The binder covers a loop-rich surface that mixes hydrophobic patches with charged side chains. This surface belongs to a phospholipase/carboxylesterase/thioesterase domain-containing protein from a Flavobacteriales bacterium, and the sequence shown may be one domain of it.

Target sequence: MEERHIRVPRTARYHVLGDVGTARAIWIVLHGYGQLARFFLNAFEGQQQGLLIVAPEGLSRFYLDEAHKRVGATWMTREDREHEIQDQIGYLDTLTDLLMKDTGPVPLHVLGFSQGVATAARWSLAGTQQFADLVFWSGTLPPEPSAELLAKRWKSTRVHLVHGEKDTITGPDVLDANSAKLRKAGVQCQVHRFGGGHQLDPLPIGRLLHP

Starting binder, a helical miniprotein of 94 residues: NELRDFLRQYDNNDDDDDDYFAILIMLFEMQYRIDEIEYAASSGKEEALQQIESLYDQLQKLAEAMKKGGVNEALLKKFEALIEKARKLIQRLQ

Folding the sequences together gives this model.
Amino acid sequence: MEERHIRVPRTARYHVLGDVGTARAIWIVLHGYGQLARFFLNAFEGQQQGLLIVAPEGLSRFYLDEAHKRVGATWMTREDREHEIQDQIGYLDTLTDLLMKDTGPVPLHVLGFSQGVATAARWSLAGTQQFADLVFWSGTLPPEPSAELLAKRWKSTRVHLVHGEKDTITGPDVLDANSAKLRKAGVQCQVHRFGGGHQLDPLPIGRLLHP
Amino acid sequence: NELRDFLRQYDNNDDDDDDYFAILIMLFEMQYRIDEIEYAASSGKEEALQQIESLYDQLQKLAEAMKKGGVNEALLKKFEALIEKARKLIQRLQ
């Protein structure tokens, strides 16, 4: 048995908050495993003044339950890992190129939540875009990039770790591990805390999007 | 309660179906995290062991909260399967 691969076109879905004509920056916001982009984007409602906030949806959708009542999306699974990672990076690069045709050259920022943290990190390291801010919210940085790559690619980028004080799902262990990885790479970061669990929260969102 | 706080971020209806699906999404996320910890173990066994031990403890606490809260038995069985998967990974990494 021999495994082979082919690249094919795929229609991807994304949702937008804000006015492209007046946006001074683009924020790409990446959902967690099993979420849909339209519902994820609700957490950013009211934050779009002067911004284009864009929620792309993971390419893999699946039924959450056996009765098919609800659908979720994911950025990847463990299967065909390297192609899944390459494809998500290419997708986000293509989407961002498209958006910037309409906005012109504005600063680009990315926020990843939970699973979306690894997607944000991988995209910023191996994609074609440069980022003003990287926000890693309640999720583990990917294991494969070297400290040298982090230092090189994130040299001019503001890096943020966001931690819910009641989050026992990703808790202090994930924050500590991410902080240690960044410190080993010589990458400075800001830690933002809030009084909630494993969730988005309007206060840190507002501070990050409107500094 | 952490389970209640976690559930609030999914469509904010106090519908029983919303709670059920929020728990399913949590199960999928936890499964994904176990798989990523297992992948990472090839290049950092001690760090992976610490991460999976922490996740195992978190799963046990959540399952206990769900039992007290009367959560659907099918969901509890899915949690128990994840706890067992985490335990087996701990055993392999020790």

Every structure and outcome here is computed, and nothing has been measured. Mutations are always in the binder, and each design is made from the running best and compared with it, beginning with the starting sequence.

Does F21D+E36Y do anything to predicted binding at all? Yes, it weakens it greatly. In the binder's second helix, Phe21 lies against target Leu64, Asp65, Lys69 and Arg70, whereas aspartate keeps only Arg70, through a salt bridge. Tyrosine at 36 trades salt bridges with target Arg81 and Arg122 for contact with Thr140. Lost aromatic packing and lost charge pairing may both contribute.

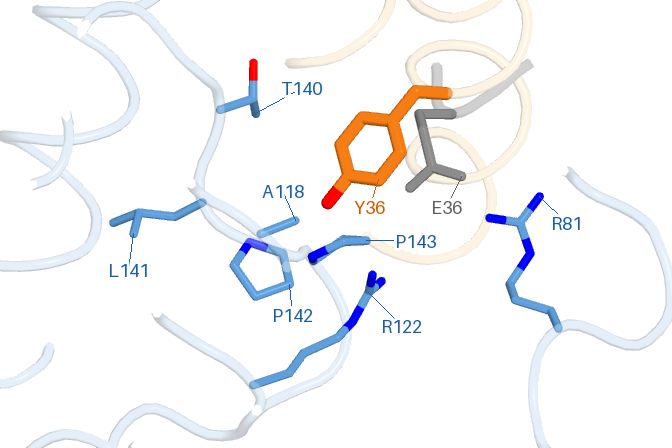
E36Y near target Arg81, Arg122 and Thr140, with the old side chain gray, the new one orange and target residues blue. Throughout, dashed lines are the polar contacts of just the one model drawn; the text counts only contacts that most of the models share.

Judge the D18E+D35W+S54R variant: does predicted binding drop? No, it holds steady. Glutamate at 18 preserves the salt bridge to target Arg70. Tryptophan at 35 gives up the one to target Arg78 but rests against that residue and Thr77. In the third helix, arginine at 54 turns a hydrogen bond with target Asp173 into a salt bridge. These look like even exchanges, and the starting design stays.

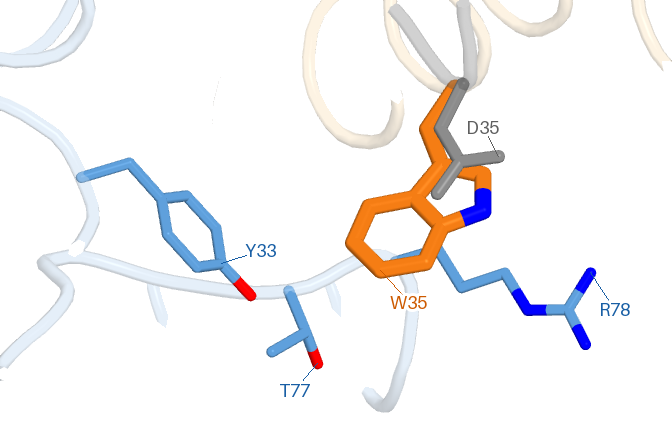
D35W beside target Tyr33, Thr77 and Arg78.

Would F6Q+D11E+E29R make the binder better? Probably not; its modelled binding looks worse. In the first helix, glutamine at 6 leaves target Ile169 to hydrogen-bond with Thr168 and the Lys166 backbone. Arginine at 29 abandons target Ser114 for Gln35 and the Tyr33 backbone, while position 11 stays out of contact. The new polar bonds apparently fail to repay what is lost.

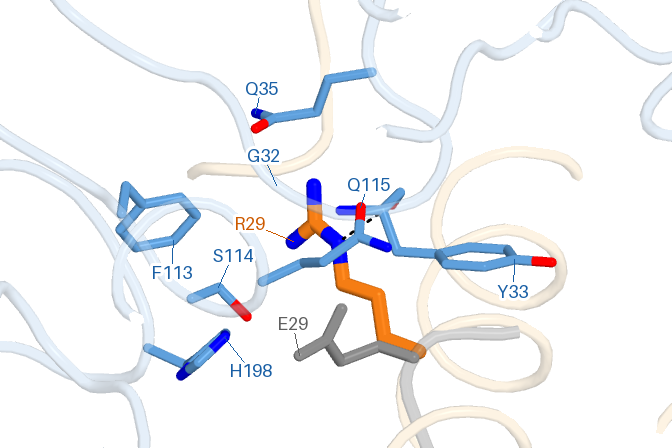
E29R among target Tyr33, Gln35, Ser114 and His198.

Claim: the E2P+F6Y variant and the running best are predicted to bind about equally. True or false? False; the variant is expected to bind better. Proline at 2 only grazes target Thr168, as glutamate did. The ring at 6, previously against target Ile169, now meets His198, and binder Asp5 gains contact with target Lys166. A better-seated first helix is plausible, though neither mutation is tested alone. Both carry forward into the new running best.

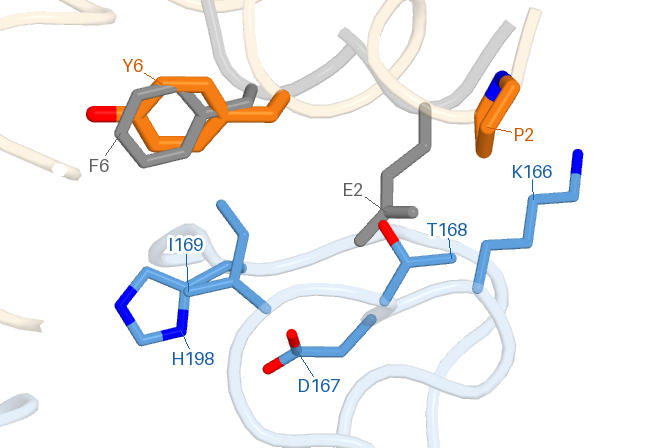
F6Y and E2P near target Lys166, Thr168, Ile169 and His198.

What happens to binding when the binder carries D19V+R33M+S43Y? It is predicted to improve. Position 19 stays clear of the target. Arg33 has only glancing contacts in the running best, but methionine settles against target Ile169 and Thr170, a fitting place for a flexible nonpolar chain. Tyrosine at 43 reaches target Pro143 and Glu144, where serine held nothing.

Binder Glu29 and Tyr39 also gain hydrogen bonds to target His198 and Glu144, respectively, although binder Glu36 loses target Arg122. The wider packing may explain the gain, and all three mutations join the running best.

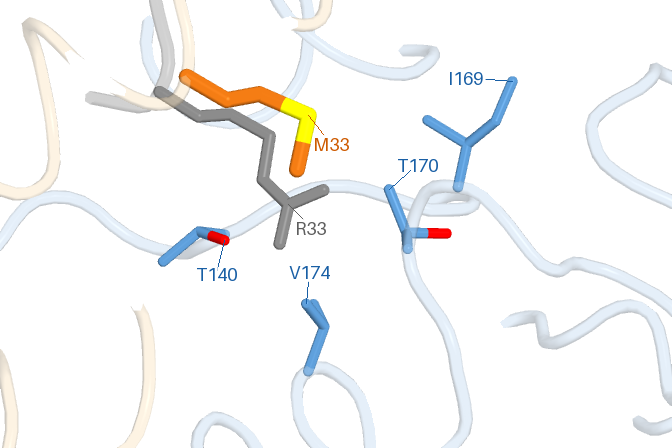
R33M beside target Thr140, Ile169, Thr170 and Val174.

Does E29N+Y32H change predicted binding at all? Yes, it weakens it. The shorter, neutral asparagine at 29 touches target Ile169 but loses glutamate's hydrogen bonds to Ser114 and His198. Histidine at 32 keeps tyrosine's contacts with target Tyr33 and Gln115. The binder also shifts on the target, perhaps because a polar anchor is gone.

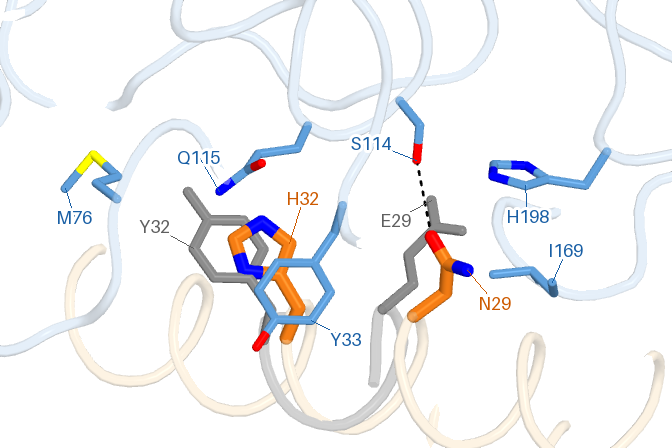
E29N and Y32H with target Tyr33, Ser114, Gln115, Ile169 and His198.

Judge G44D+E47Q+Q58R: does modelled binding drop? No, it stays about level. Loop position 44 remains out of contact, and glutamine at 47 merely brushes target Ala177. Arginine at 58 turns a marginal contact into hydrogen bonds with the backbone of target Thr168, Ile169 and Thr170. Binder Leu62 gains target Ile169 as binder Met33 loses it, so gains and losses may cancel. The running best stays.

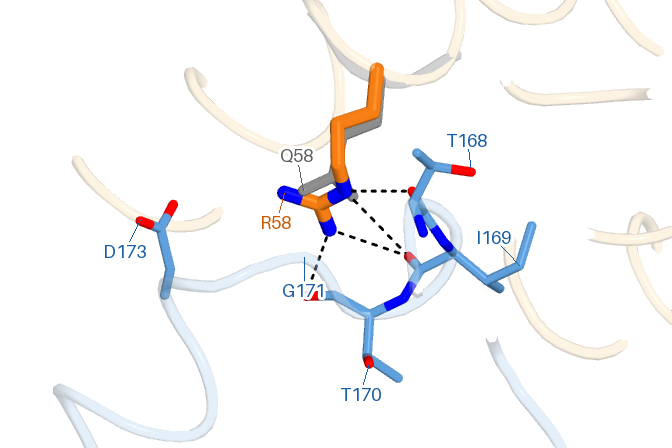
Q58R along target Thr168, Ile169, Thr170 and Gly171.

Would E29N+S54G make a better binder? Probably not; the prediction is worse. Asparagine at 29 again loses the hydrogen bonds to target Ser114 and His198, and glycine at 54 has no hydroxyl to offer target Asp173. Glycine also tends to loosen helices. The repeated decline suggests that Glu29 matters, although the second mutation could share the blame.

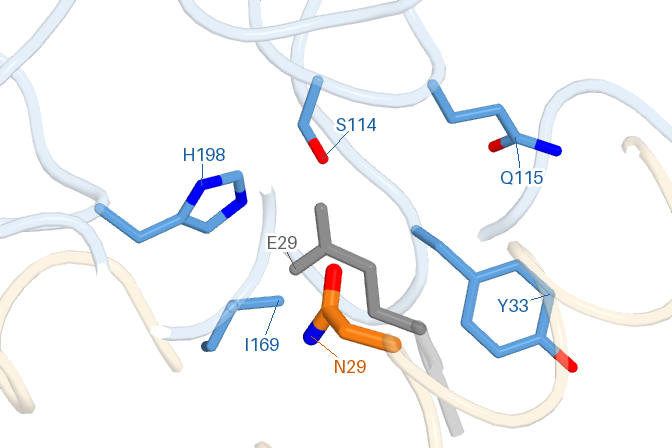
E29N near target Tyr33, Ser114, Ile169 and His198.

Claim: D17Y+D35R+K85S leaves predicted binding about the same. True or false? False; the variant is expected to bind worse. Tyrosine at 17 forfeits the salt bridge to target Lys69. Arginine at 35 replaces attraction to target Arg78 with like charges at close range. Serine at 85, in the fourth helix, removes a positive charge near that same arginine, but any relief seems insufficient. Since tryptophan at 35 was tolerated, repulsion may matter more there than the missing salt bridge.

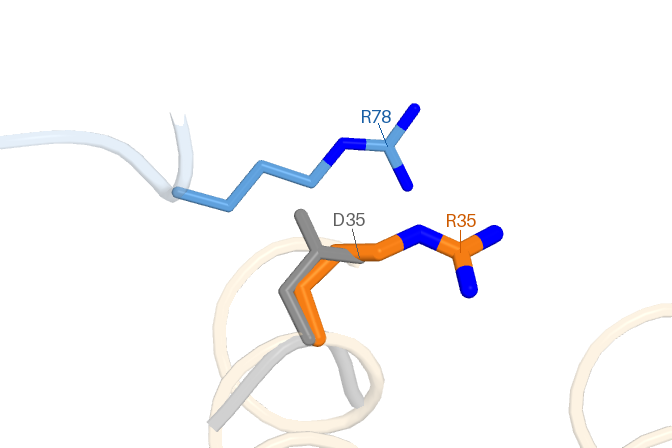
D35R next to target Arg78.

What happens to binding with F21K+S54E+Q58Y? It is predicted to deteriorate. Lysine at 21 retains only target Arg70 from the patch that phenylalanine covered. Glutamate at 54 replaces a hydrogen bond to target Asp173 with a neighbouring negative charge. Tyrosine at 58 adds packing against target Thr168 and Ile169, apparently too little to compensate. Designs with either charge at 21 have now fared worse, which hints that the ring matters.

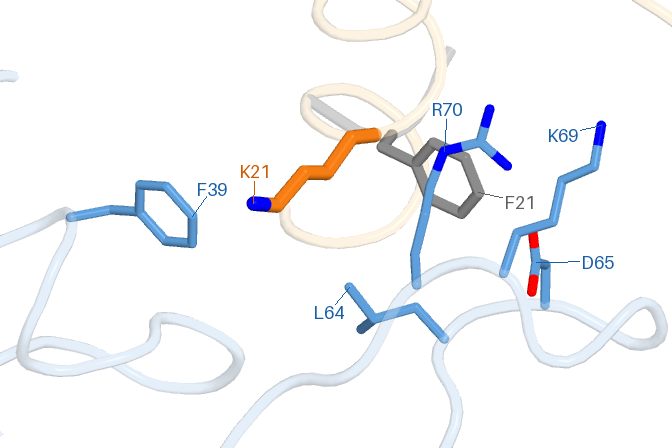
F21K beside target Leu64, Asp65, Lys69 and Arg70.

Does Q9H+D17K+Y39Q do anything to computed binding? Yes, it weakens it. Histidine at 9 loosens the contact with target Gln199, and lysine at 17 cannot pair with target Lys69 as aspartate did. Glutamine at 39 keeps target Arg81 but loses Pro143 and Glu144, including the hydrogen bond. Each mutation removes something, so the cost cannot be assigned to one.

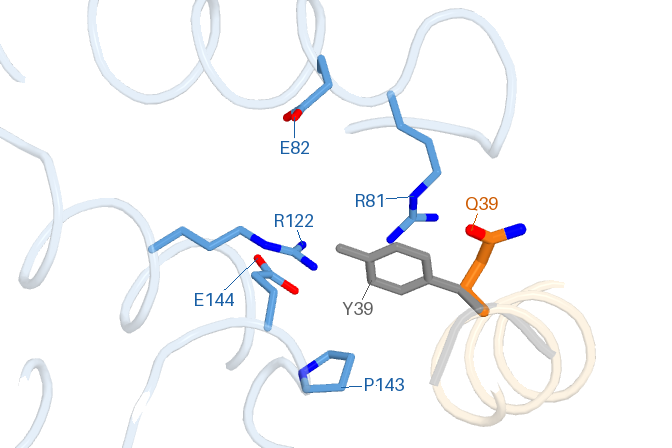
Y39Q near target Arg81, Pro143 and Glu144.

Judge A40T+Q51L: does predicted binding fall? No, it holds steady. Threonine at 40 sits against target Pro143 just as alanine did. Leucine at 51 swaps a faint touch on target Ala177 for hydrophobic contact with Val174, and binder Glu47 gains a salt bridge to target Lys181. The contacts do not explain why these additions bring no benefit, and neither mutation is kept.

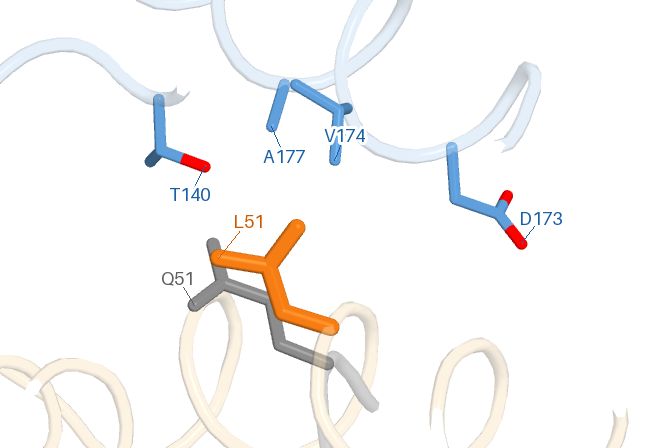
Q51L near target Asp173, Val174 and Ala177.

Would I25S+Y43V improve the binder? Probably not; predicted binding is worse. Small, polar serine at 25 gives up isoleucine's contacts with target Gly34 and Leu64. Valine at 43 no longer reaches target Pro143 and Glu144, and binder Tyr39 also loses its hold on that glutamate. Shrinking these side chains likely leaves both patches poorly covered.

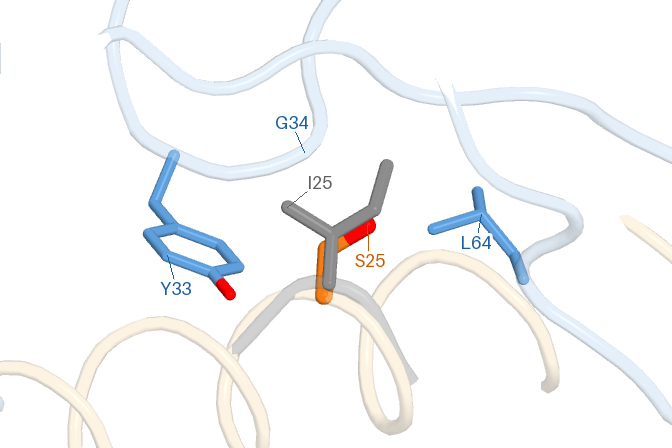
I25S beside target Tyr33, Gly34 and Leu64.

Claim: the Y32H+E80Q variant and the running best bind about equally in the prediction. True or false? True. Histidine at 32 preserves the packing against target Tyr33 and Gln115 and adds a hydrogen bond to the latter. Position 80 has no stable contact either way. This tolerance points to E29N as the likelier cause of the decline with E29N+Y32H.

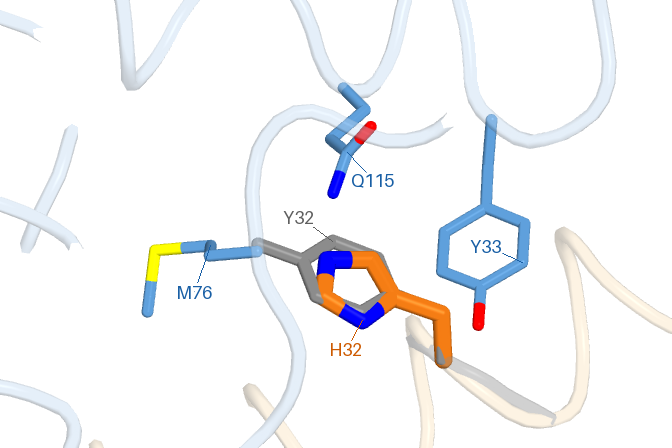
Y32H with target Tyr33, Met76 and Gln115.

What happens to binding when the binder carries Y32H+E47Q? It is expected to stay level. Histidine again keeps both of tyrosine's partners and hydrogen-bonds to target Gln115, while glutamine at 47 only skims target Ala177. The smaller ring seems an adequate substitute without being an improvement, so Tyr32 remains in the running best.

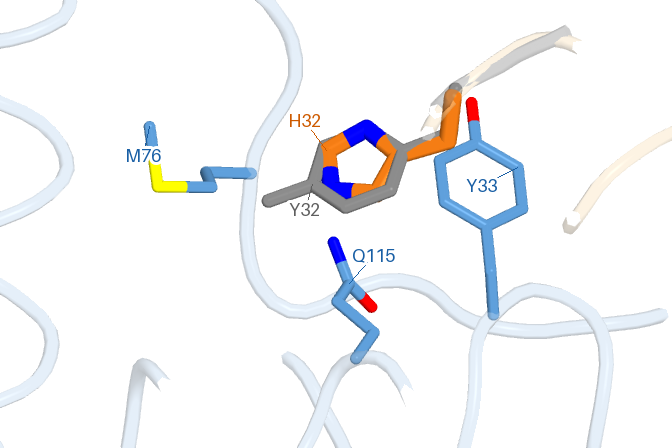
Y32H next to target Tyr33, Met76 and Gln115.

Does D5W+M26L+M30T affect predicted binding at all? Not really; it is neutral. Tryptophan at 5 keeps the contact with target Lys166 and adds Gly196. Leucine at 26 takes over methionine's place against target Ile169, and threonine at 30 drops an already faint contact with that residue. Swapping one hydrophobic chain for another at 26 plausibly preserves what matters.

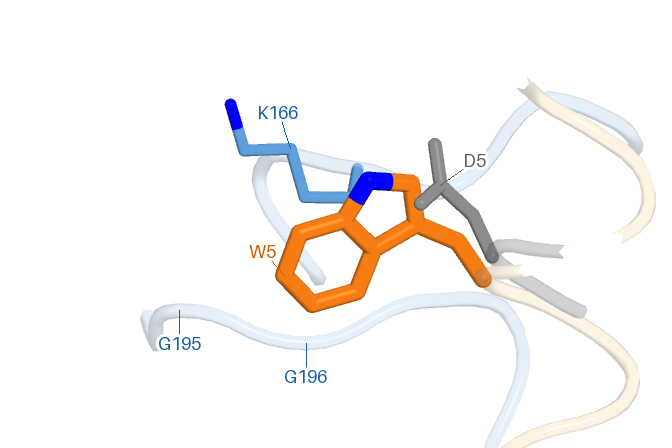
D5W near target Lys166, Gly195 and Gly196.

Judge D5N+Y32W: does modelled binding drop? No, it holds steady. Asparagine at 5 still touches target Lys166, so the negative charge seems dispensable. Tryptophan at 32 retains target Tyr33 and Gln115 and spreads onto Met76 and Thr77. This site appears to accept rings of different sizes without rewarding extra bulk, and the running best is unchanged.

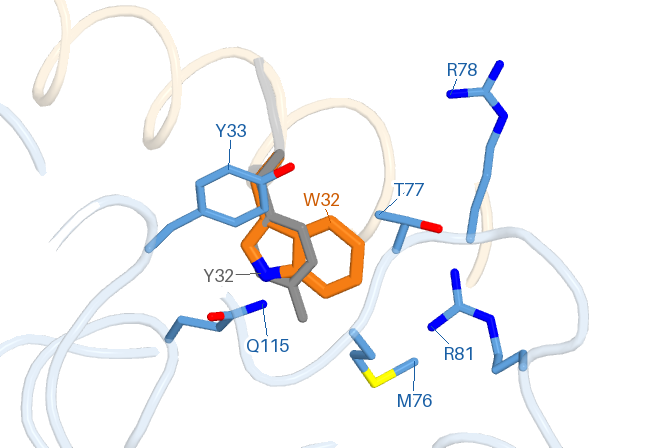
Y32W among target Tyr33, Met76, Thr77 and Gln115.

Would D5Q+L24Y+M30K make the binder better? Probably not; it is predicted to bind worse. Glutamine at 5 leaves target Lys166, while tyrosine at 24 firms up weak contacts with target Leu64 and Asp65. Lysine at 30 goes beyond methionine's light touch to hydrogen-bond with the backbone of target Ile169. However, the binder shifts, and its Asp17 and Asp18 lose their salt bridges to target Lys69 and Arg70. The local gains may come at the expense of the overall fit.

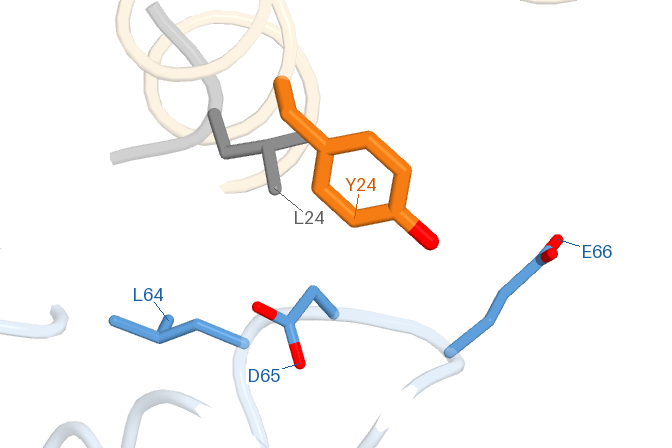
L24Y beside target Leu64, Asp65 and Glu66.

The best design overall is the starting binder with E2P+F6Y+D19V+R33M+S43Y. It is predicted to bind better than the start, and its interface is modelled with confidence.

Final sequence: NPLRDYLRQYDNNDDDDDVYFAILIMLFEMQYMIDEIEYAASYGKEEALQQIESLYDQLQKLAEAMKKGGVNEALLKKFEALIEKARKLIQRLQ

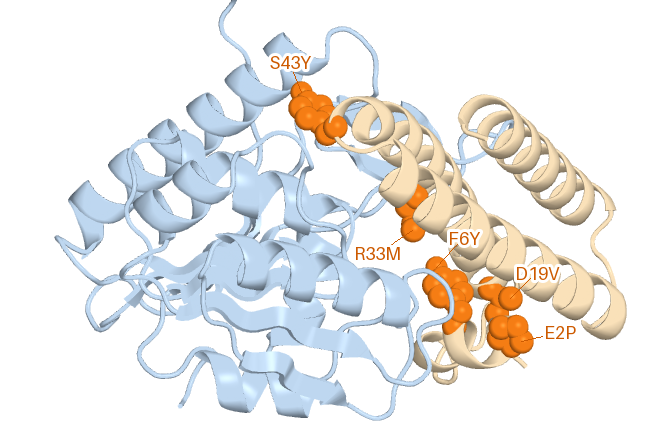
The whole final complex, with the target pale blue, the binder pale orange and side chains that differ from the start as orange spheres.

The predictions favor an interface carried mainly by the binder's second helix, though each position's role is inferred from combined mutations. Bulky nonpolar residues, Phe21, Ile25 and Phe28, suit the patch around target Leu64. Binder Tyr6, Met26 and Met33 cover target Ile169, with Tyr6 also meeting His198, and binder Tyr39 and Tyr43 cover target Pro143 and Glu144. Position 32 accepts tyrosine, histidine or tryptophan against target Tyr33 and Gln115.

Among polar contacts, the predictions favor keeping binder Glu29 bonded to target Ser114 and His198. Acidic side chains at 17, 18, 35 and 36 complement target Lys69, Arg70, Arg78 and Arg81, respectively, although 35 also tolerates tryptophan. Position 54 suits serine or arginine, which can donate hydrogen bonds to target Asp173.

They disfavor designs that put a charge at 21, shrink the side chains at 25, 39 or 43, or replace Glu29. Like charges facing each other also look best avoided, as with arginine at 35 or glutamate at 54. Extra contacts are no guarantee of better predicted binding, especially when established ones are displaced.